# Antibody Fv design against a Streptomyces HicB family antitoxin

The target was a HicB family antitoxin from a Streptomyces type II toxin-antitoxin system, possibly a single domain of it. The site lay in loops, mainly the N-terminus and a stretch near the C-terminus rich in aliphatic, acidic and proline residues.

Target sequence: MTIKVSAVVSHESPWWVARCVEAEVSSQGTSEQEALENLKDAVEAYLKAEPILTLDEPPRLEEIEVGS

Starting Fv: VH: EVQLQQSGTVLARPGTSVKMSCKASGYTFTNYKIHWVKQRPGQGLEWIGSILPKDGKTNYKQKFKGKAKLTAVTSASTAYMEVNSLTNEDSAVYYCTRAFLTSFFDYWGQGTLVTVSA VL: DIQMTQTTSSLSASLGDRVTIGCRASQDINDYLNWYQQKPDGAVRLLIYYADELDSGVPSRFSGSGSGTHFSLTISNLEQEDIGTYFCHQGYKKPRTFGSGTKLEIK

Modelled complex:
Amino acid sequence: MTIKVSAVVSHESPWWVARCVEAEVSSQGTSEQEALENLKDAVEAYLKAEPILTLDEPPRLEEIEVGS
Amino acid sequence: EVQLQQSGTVLARPGTSVKMSCKASGYTFTNYKIHWVKQRPGQGLEWIGSILPKDGKTNYKQKFKGKAKLTAVTSASTAYMEVNSLTNEDSAVYYCTRAFLTSFFDYWGQGTLVTVSA
Amino acid sequence: DIQMTQTTSSLSASLGDRVTIGCRASQDINDYLNWYQQKPDGAVRLLIYYADELDSGVPSRFSGSGSGTHFSLTISNLEQEDIGTYFCHQGYKKPRTFGSGTKLEIK
Repeated sequence: MTIKVSAVVSHESPWWVARCVEAEVSSQGTSEQEALENLKDAVEAYLKAEPILTLDEPPRLEEIEVGS
Repeated sequence: EVQLQQSGTVLARPGTSVKMSCKASGYTFTNYKIHWVKQRPGQGLEWIGSILPKDGKTNYKQKFKGKAKLTAVTSASTAYMEVNSLTNEDSAVYYCTRAFLTSFFDYWGQGTLVTVSA
Repeated sequence: DIQMTQTTSSLSASLGDRVTIGCRASQDINDYLNWYQQKPDGAVRLLIYYADELDSGVPSRFSGSGSGTHFSLTISNLEQEDIGTYFCHQGYKKPRTFGSGTKLEIK
């Protein structure tokens, strides 16, 4: 069975950081692809210890306006 | 082998309540949400709500709040749905189904037929 | 609520045919679209999840496609056991909603 999880990717040179929303797990690498591959491994390990993500809906990325 | 075994056919009078069961086997019952789906004769599928057996938290479609009550007994690996104040509109087949993650229902019970008649 | 539309309510086809069943969502649901088969005796099974992923044990003659708002289920080499009603379902937002179903009959 293939499952999908959500990742937020950010670049803080020289590093790329990938954070999983459903598992609260993150990883990094020297490229976006490496960060995502490392995140995949970390999520797979997480799911061996806690095999279910219990969100009511798939995560969504939204923009909100805030004062500054 | 994952299985959801539902309780048998119910013949009920208007104004009464029915409580039906969904017994799970072949997986860790507390880790997966159980959803309930209604199908009136000759009609499509309608989502009622869900329960996570681990903590008993429920979600209901608005029209079923106060009409349906979802519970689970973890020691028996069994989820229950009670439908109150029965009318002819409640005559339907009711399915329980397991959600893996958030998005799809991977195993279904065989359905419980409820017939409401005077 | 997200409306799921299956405009074809019934479909009659011959053994060996290739049939396609459509489903449209009232808003973008990405690929959170699933297909279920209901047999004449009422038994329901998952066929396709994430729009195009075949569930375990489902024959490879079934396939899914689409994303966003337009989706389809294709059955190749239609067999007698494929008789039933096919429902699309969105797993994107509550309340979960289903299409009205497409009944497939063999003539």

All structures and effects described here came from comparing computed models, and none was measured. Binder residues carry H: (heavy chain) or L: (light chain), target residues have no prefix, and numbering is sequential along each chain.

Step 1. H:Leu52Phe/L:Tyr32Gly/L:Arg96Tyr changed residues that, respectively, touched Thr54, lay against Pro58 and hydrogen-bonded to the Asp56 backbone. The variant's predicted grip was looser than that of the starting design, and it was dropped. It had no reliable placement on the target, so contacts could not explain the loss.

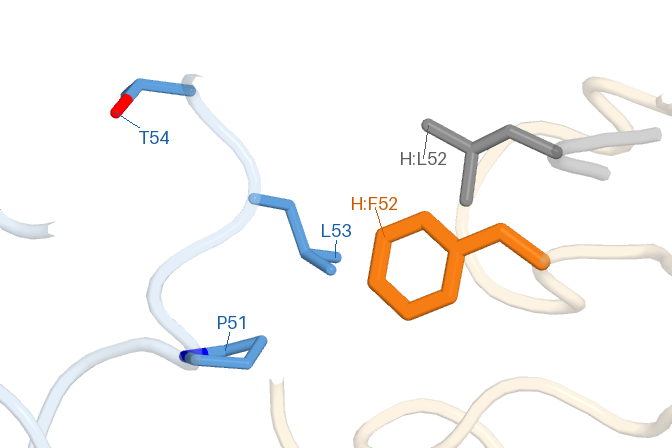
H:Leu52Phe near Pro51, Leu53 and Thr54, with the old side chain gray, the new one orange and target residues blue. In every panel, a dashed line is a polar contact in that particular model; the text follows the consensus of the predictions, so the two can differ.

Step 2. H:Asp55Asn neutralized a CDR-H2 residue with no lasting target contact. Relative to the starting design, it seemed to leave modelled complex formation about the same and was not kept. The asparagine found no steady partner either, and a new salt bridge from H:Lys57 to Asp56 brought no evident benefit.

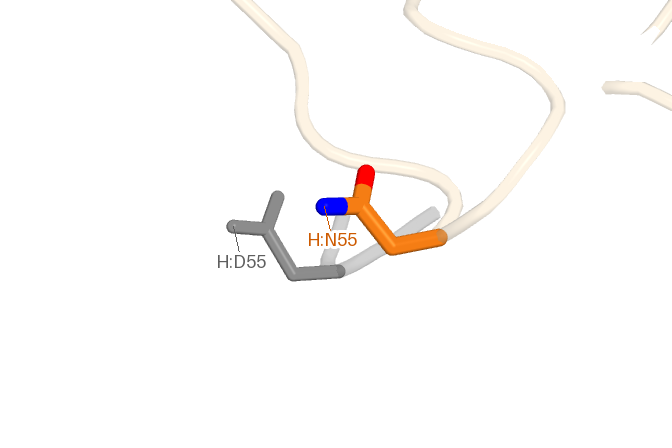
H:Asp55Asn, with no target residue near enough to be drawn.

Step 3. H:Asn59Val/H:Phe100Leu/L:Tyr32Asp replaced a hydrogen-bond partner of Asp56, a ring against Met1 and Ile3, and a ring against Pro58. Once these swaps were in, predicted affinity was lower, and the starting design stood. The binding geometry was uncertain, and no single swap could be blamed.

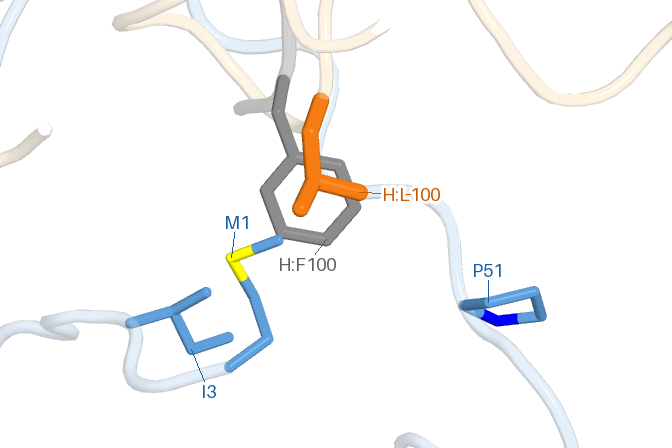
H:Phe100Leu with target Met1, Ile3 and Pro51.

Step 4. H:Thr102Tyr enlarged a CDR-H3 residue lying along Leu55, Asp56 and Glu57. The variant's predicted grip was tighter, making it the best design so far. Tyrosine kept those contacts, reached Pro58 and hydrogen-bonded to Glu22, probably because its ring could cover the loop while holding a hydroxyl farther out than threonine could. Elsewhere, H:Lys54 met Ile52 and H:Leu52 lost its packing against Thr54.

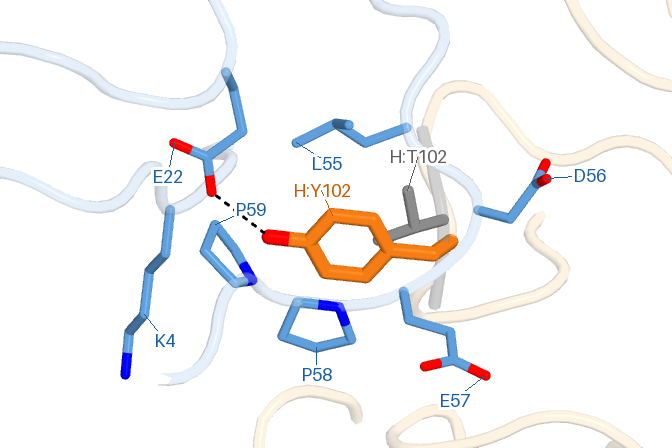
H:Thr102Tyr with target Lys4, Glu22 and Leu55 through Pro59.

Step 5. H:Phe100Leu/H:Leu101Ile/L:Tyr92His altered two CDR-H3 residues on Leu53, the first also touching Ile3, and a CDR-L3 ring against Pro58 and Arg60. Relative to the best design so far, the set was predicted to favor complex formation and was carried forward. H:Leu100 retained Leu53, H:Ile101 covered Ile3 and Leu53, and H:Phe104 gained Ile3, while L:His92 only grazed Glu57 and Pro58. The branched side chains may have fitted this hydrophobic patch better, though no swap was tested alone.

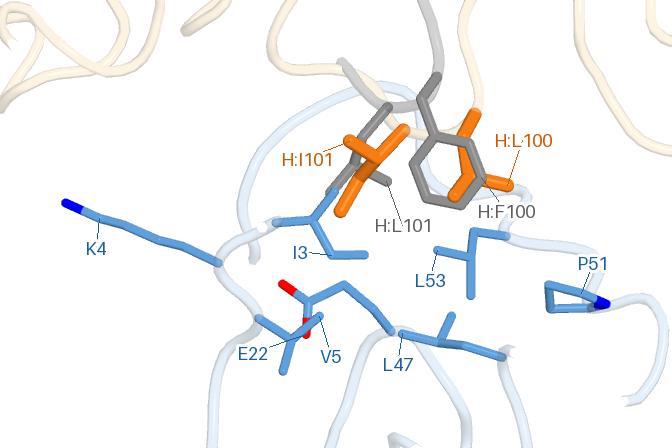
H:Phe100Leu/H:Leu101Ile with target residues including Ile3, Val5, Pro51 and Leu53.

Step 6. H:Tyr102Trp replaced the ring that hydrogen-bonded to Glu22 and lay along Leu55 through Pro58. With tryptophan in the sequence, predicted affinity was much lower, and tyrosine stayed. No dependable complex emerged, but the indole was plausibly too bulky and could not reproduce the hydroxyl's bond.

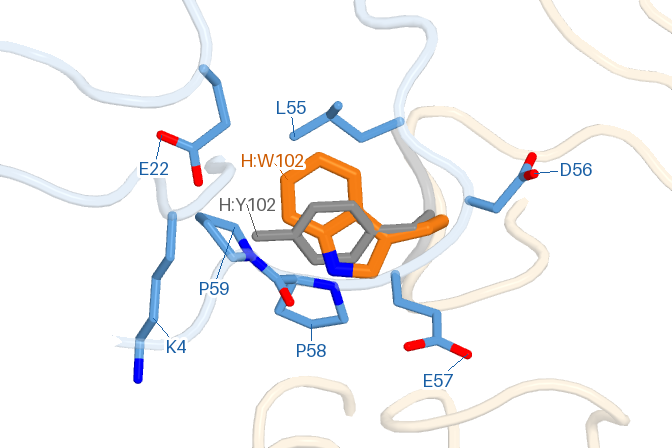
H:Tyr102Trp with target Lys4, Glu22 and Leu55 through Pro59.

Step 7. L:Tyr50His changed a CDR-L2 residue that rested on Ile3 and Lys4 and hydrogen-bonded to the Lys4 backbone. The variant's modelled grip was looser, and it was dropped. Histidine touched both residues but lost the hydrogen bond, suggesting that tyrosine's reach to the backbone mattered.

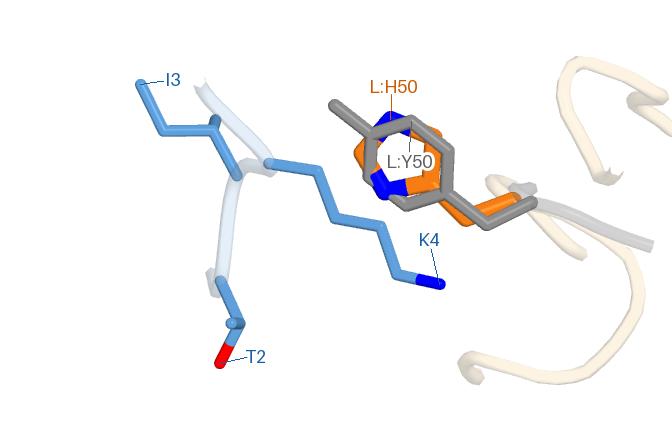
L:Tyr50His with target Thr2, Ile3 and Lys4.

Step 8. H:Ile101Arg/L:Tyr50Trp/L:Asp55Leu replaced the isoleucine on Ile3 and Leu53, the tyrosine bonded to the Lys4 backbone, and a CDR-L2 aspartate that brushed Met1. Against the best design so far, the set was predicted to strongly disfavor complex formation and was discarded. Its contacts could not be assigned with confidence. A charge on the hydrophobic patch or loss of the tyrosine hydroxyl could each have contributed.

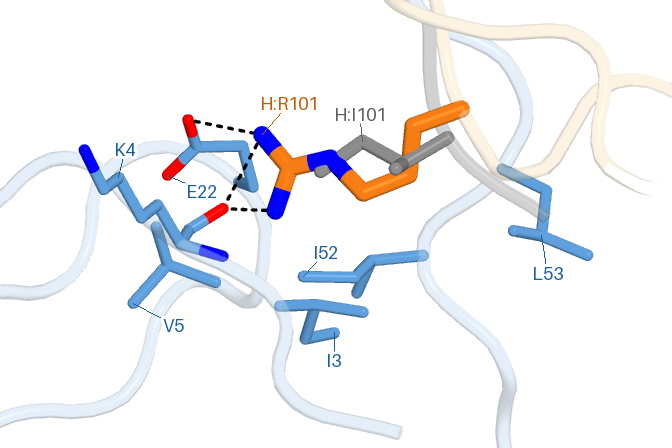
H:Ile101Arg with target residues including Ile3, Glu22, Ile52 and Leu53.

Step 9. H:Tyr102Glu put an acid in place of the ring spanning Glu22 and Leu55 through Pro58. Once it was in, expected affinity was far lower, and the swap was rejected. The Fv found no convincing position, possibly because ring packing was gone and the carboxylate would face Glu22, Asp56 and Glu57.

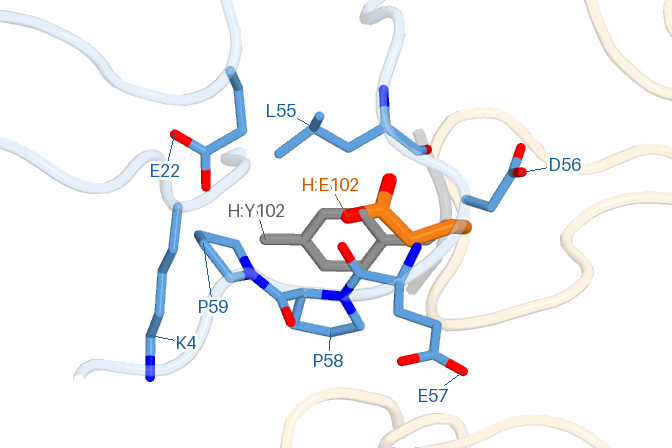
H:Tyr102Glu with target Lys4, Glu22 and Leu55 through Pro59.

Step 10. H:Tyr102Phe removed only the hydroxyl, which bonded to Glu22. The variant's predicted grip was far looser, so tyrosine remained. Phenylalanine still lay on Asp56, Glu57 and Pro58 but lost Glu22 and Leu55. The hydroxyl therefore appeared both to supply a bond and to help seat the ring.

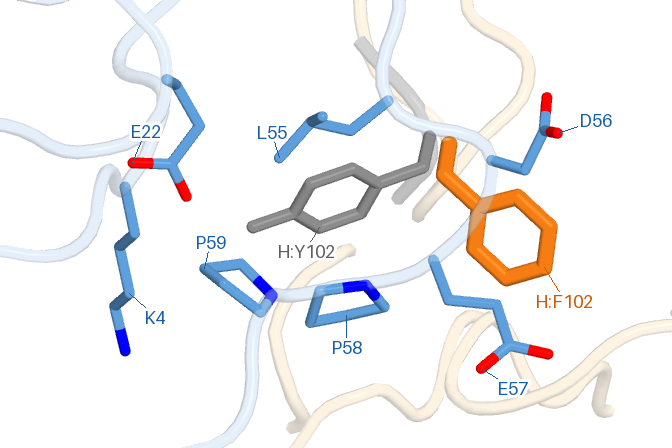
H:Tyr102Phe with target Lys4, Glu22 and Leu55 through Pro59.

Step 11. L:Lys94Leu changed a CDR-L3 residue that lay against Asp56, formed a salt bridge with it and made a backbone hydrogen bond to Glu57. Relative to the best design so far, it seemed to favor modelled complex formation and was kept. Leucine preserved the packing and backbone bond without the salt bridge. The contacts did not explain the gain, though the bridge may have been dispensable because H:Lys33 also paired with Asp56.

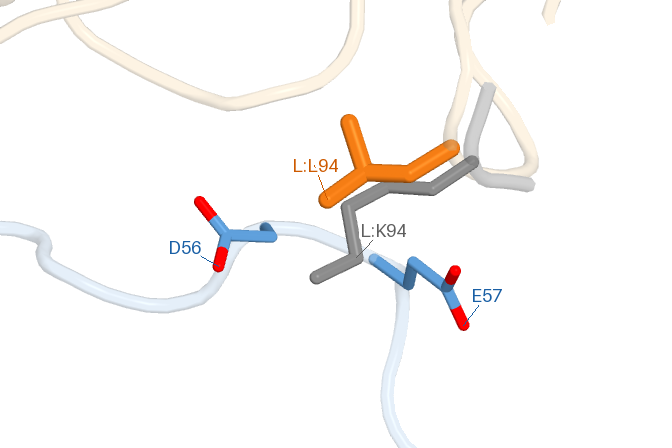
L:Lys94Leu with target Asp56 and Glu57.

Step 12. H:Lys54Arg exchanged basic residues at a CDR-H2 position touching Ile52. With arginine in place, predicted affinity was essentially unchanged, and lysine stayed. Arginine kept Ile52 and added a salt bridge to Glu50, perhaps too exposed to water to contribute much.

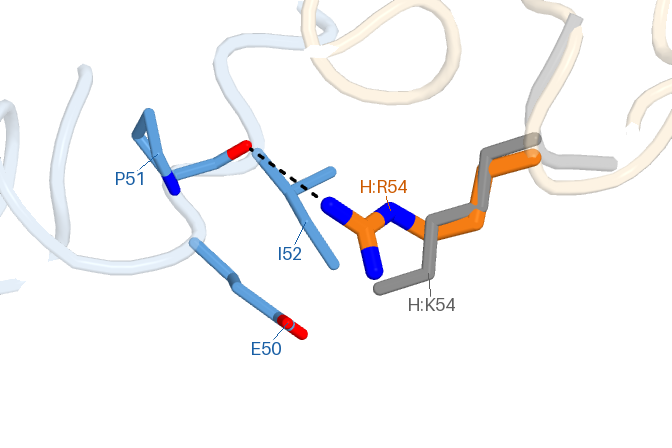
H:Lys54Arg with target Glu50, Pro51 and Ile52.

Step 13. H:Leu52Phe/H:Leu100Arg/H:Tyr102Ile replaced a leucine skimming Ile52 and Thr54, another on Ile3 and Leu53, and the tyrosine bonded to Glu22. The variant's computed grip was much looser, and it was dropped. No trustworthy arrangement was obtained. Losing the tyrosine and bringing charge to the hydrophobic patch were both plausible causes.

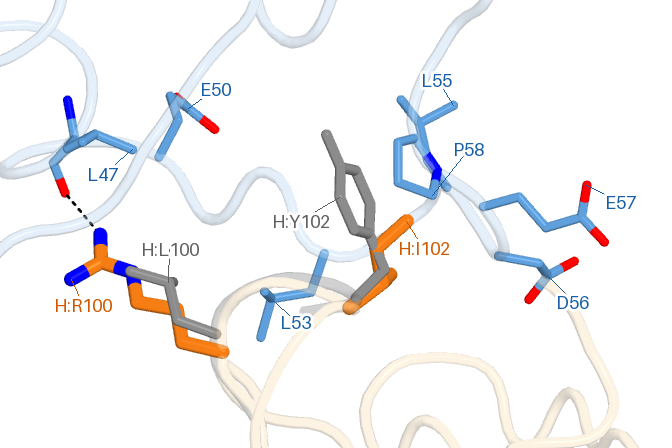
H:Leu100Arg/H:Tyr102Ile with target Leu47, Glu50, Leu53 and Leu55 through Pro58.

Step 14. H:Tyr102Ile alone put a branched aliphatic residue where tyrosine met Glu22 and Leu55 through Pro58. Compared with the best design so far, it was predicted to strongly disfavor complex formation and was not kept. Isoleucine touched Leu55, Glu57 and Pro58 but not Glu22 or Asp56, probably lacking both reach and a polar tip. H:Leu100 also lost Leu53 and H:Phe104 lost Ile3. New contacts from H:Lys33 to the Leu55 backbone and from L:Tyr49 to Thr2 apparently did not compensate.

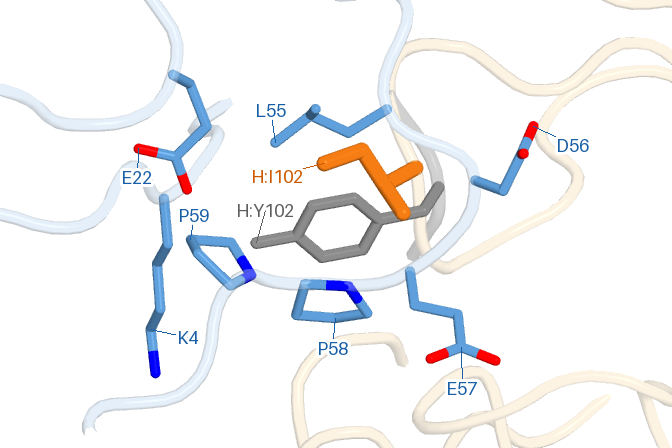
H:Tyr102Ile with target Lys4, Glu22 and Leu55 through Pro59.

Step 15. L:His92Glu changed a CDR-L3 residue that by then rested on Pro58. Once it was in, expected affinity was about the same, and histidine was retained. Glutamate only brushed Glu57 and Pro58, suggesting a peripheral position. New hydrogen bonds from H:Thr28 and H:Asn31 to Glu50 brought no net benefit.

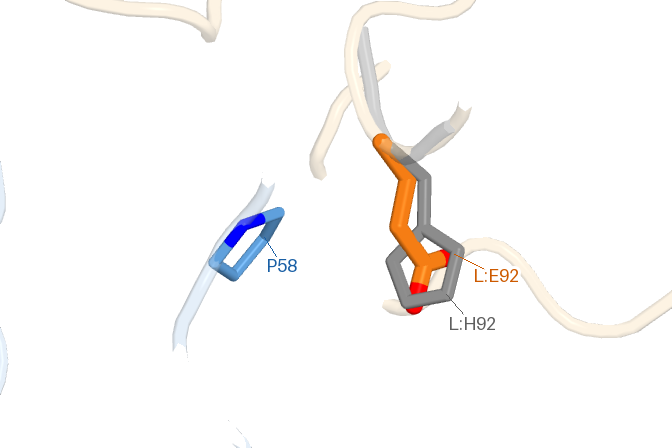
L:His92Glu with target Pro58.

Step 16. H:Asn31Ala/L:Tyr32Gln/L:Tyr49Asn changed a CDR-H1 residue on Pro51, a CDR-L1 ring on Pro58 and a framework tyrosine hydrogen-bonded to the Thr2 backbone. The variant's predicted grip was tighter, and it was kept. Both proline contacts survived, while L:Asn49 scarcely reached Thr2. L:Glu53 gained a salt bridge to Lys4, and L:Lys93 no longer sat close to the like-charged Arg60. Better charge pairing may explain the gain, which could not be credited to any one swap.

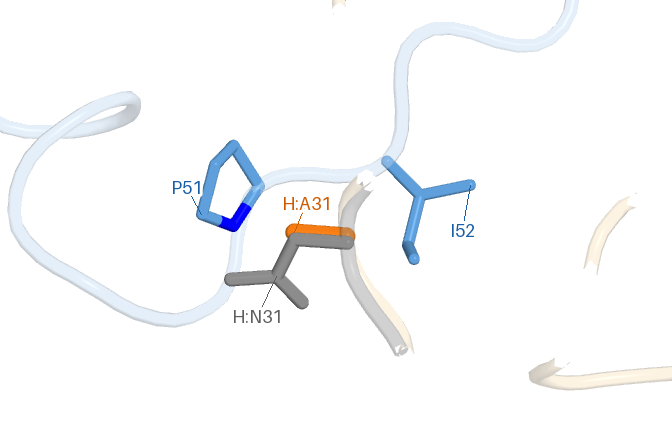
H:Asn31Ala with target Pro51 and Ile52.

The best design overall combined steps 4, 5, 11 and 16, and was predicted to bind far better than the start, with a confidently modelled interface. It carried H:Asn31Ala/H:Phe100Leu/H:Leu101Ile/H:Thr102Tyr and L:Tyr32Gln/L:Tyr49Asn/L:Tyr92His/L:Lys94Leu.

Final Fv: VH: EVQLQQSGTVLARPGTSVKMSCKASGYTFTAYKIHWVKQRPGQGLEWIGSILPKDGKTNYKQKFKGKAKLTAVTSASTAYMEVNSLTNEDSAVYYCTRALIYSFFDYWGQGTLVTVSA VL: DIQMTQTTSSLSASLGDRVTIGCRASQDINDQLNWYQQKPDGAVRLLINYADELDSGVPSRFSGSGSGTHFSLTISNLEQEDIGTYFCHQGHKLPRTFGSGTKLEIK

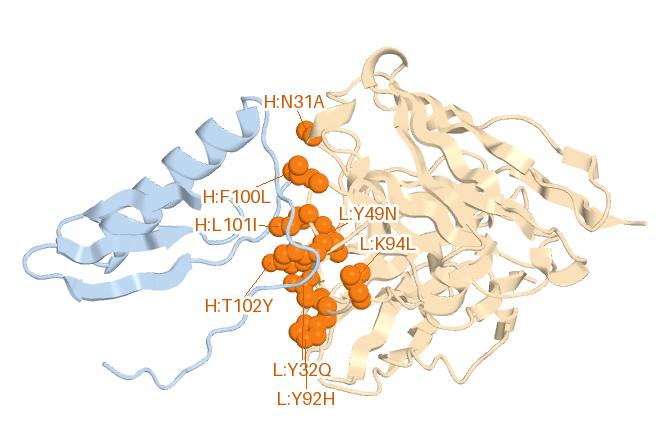
The whole final complex, with the target pale blue, the binder pale orange and side chains that differ from the start as orange spheres.

The predictions most clearly favored tyrosine at H:102, with its ring along Leu55 through Pro58 and its hydroxyl on Glu22. They also favored branched aliphatic residues at H:100 and H:101 over Ile3 and Leu53, although these arrived in a combined step, and tyrosine at L:50 for its bond to the Lys4 backbone. In the final model, H:Lys33, H:Asn59 and L:Arg96 gave Asp56 polar partners, while L:Asp31 and L:Glu53 paired with Lys4. Beside Asp56, leucine was preferred to lysine at L:94.

The predictions disfavored replacing H:Tyr102, even with phenylalanine, and shortening L:Tyr50 to histidine. Arginine at H:100 or H:101 also looked worth avoiding, though it was tested only alongside other swaps. Extra polar contacts to Glu50 or a further salt bridge to Asp56 brought no predicted gain.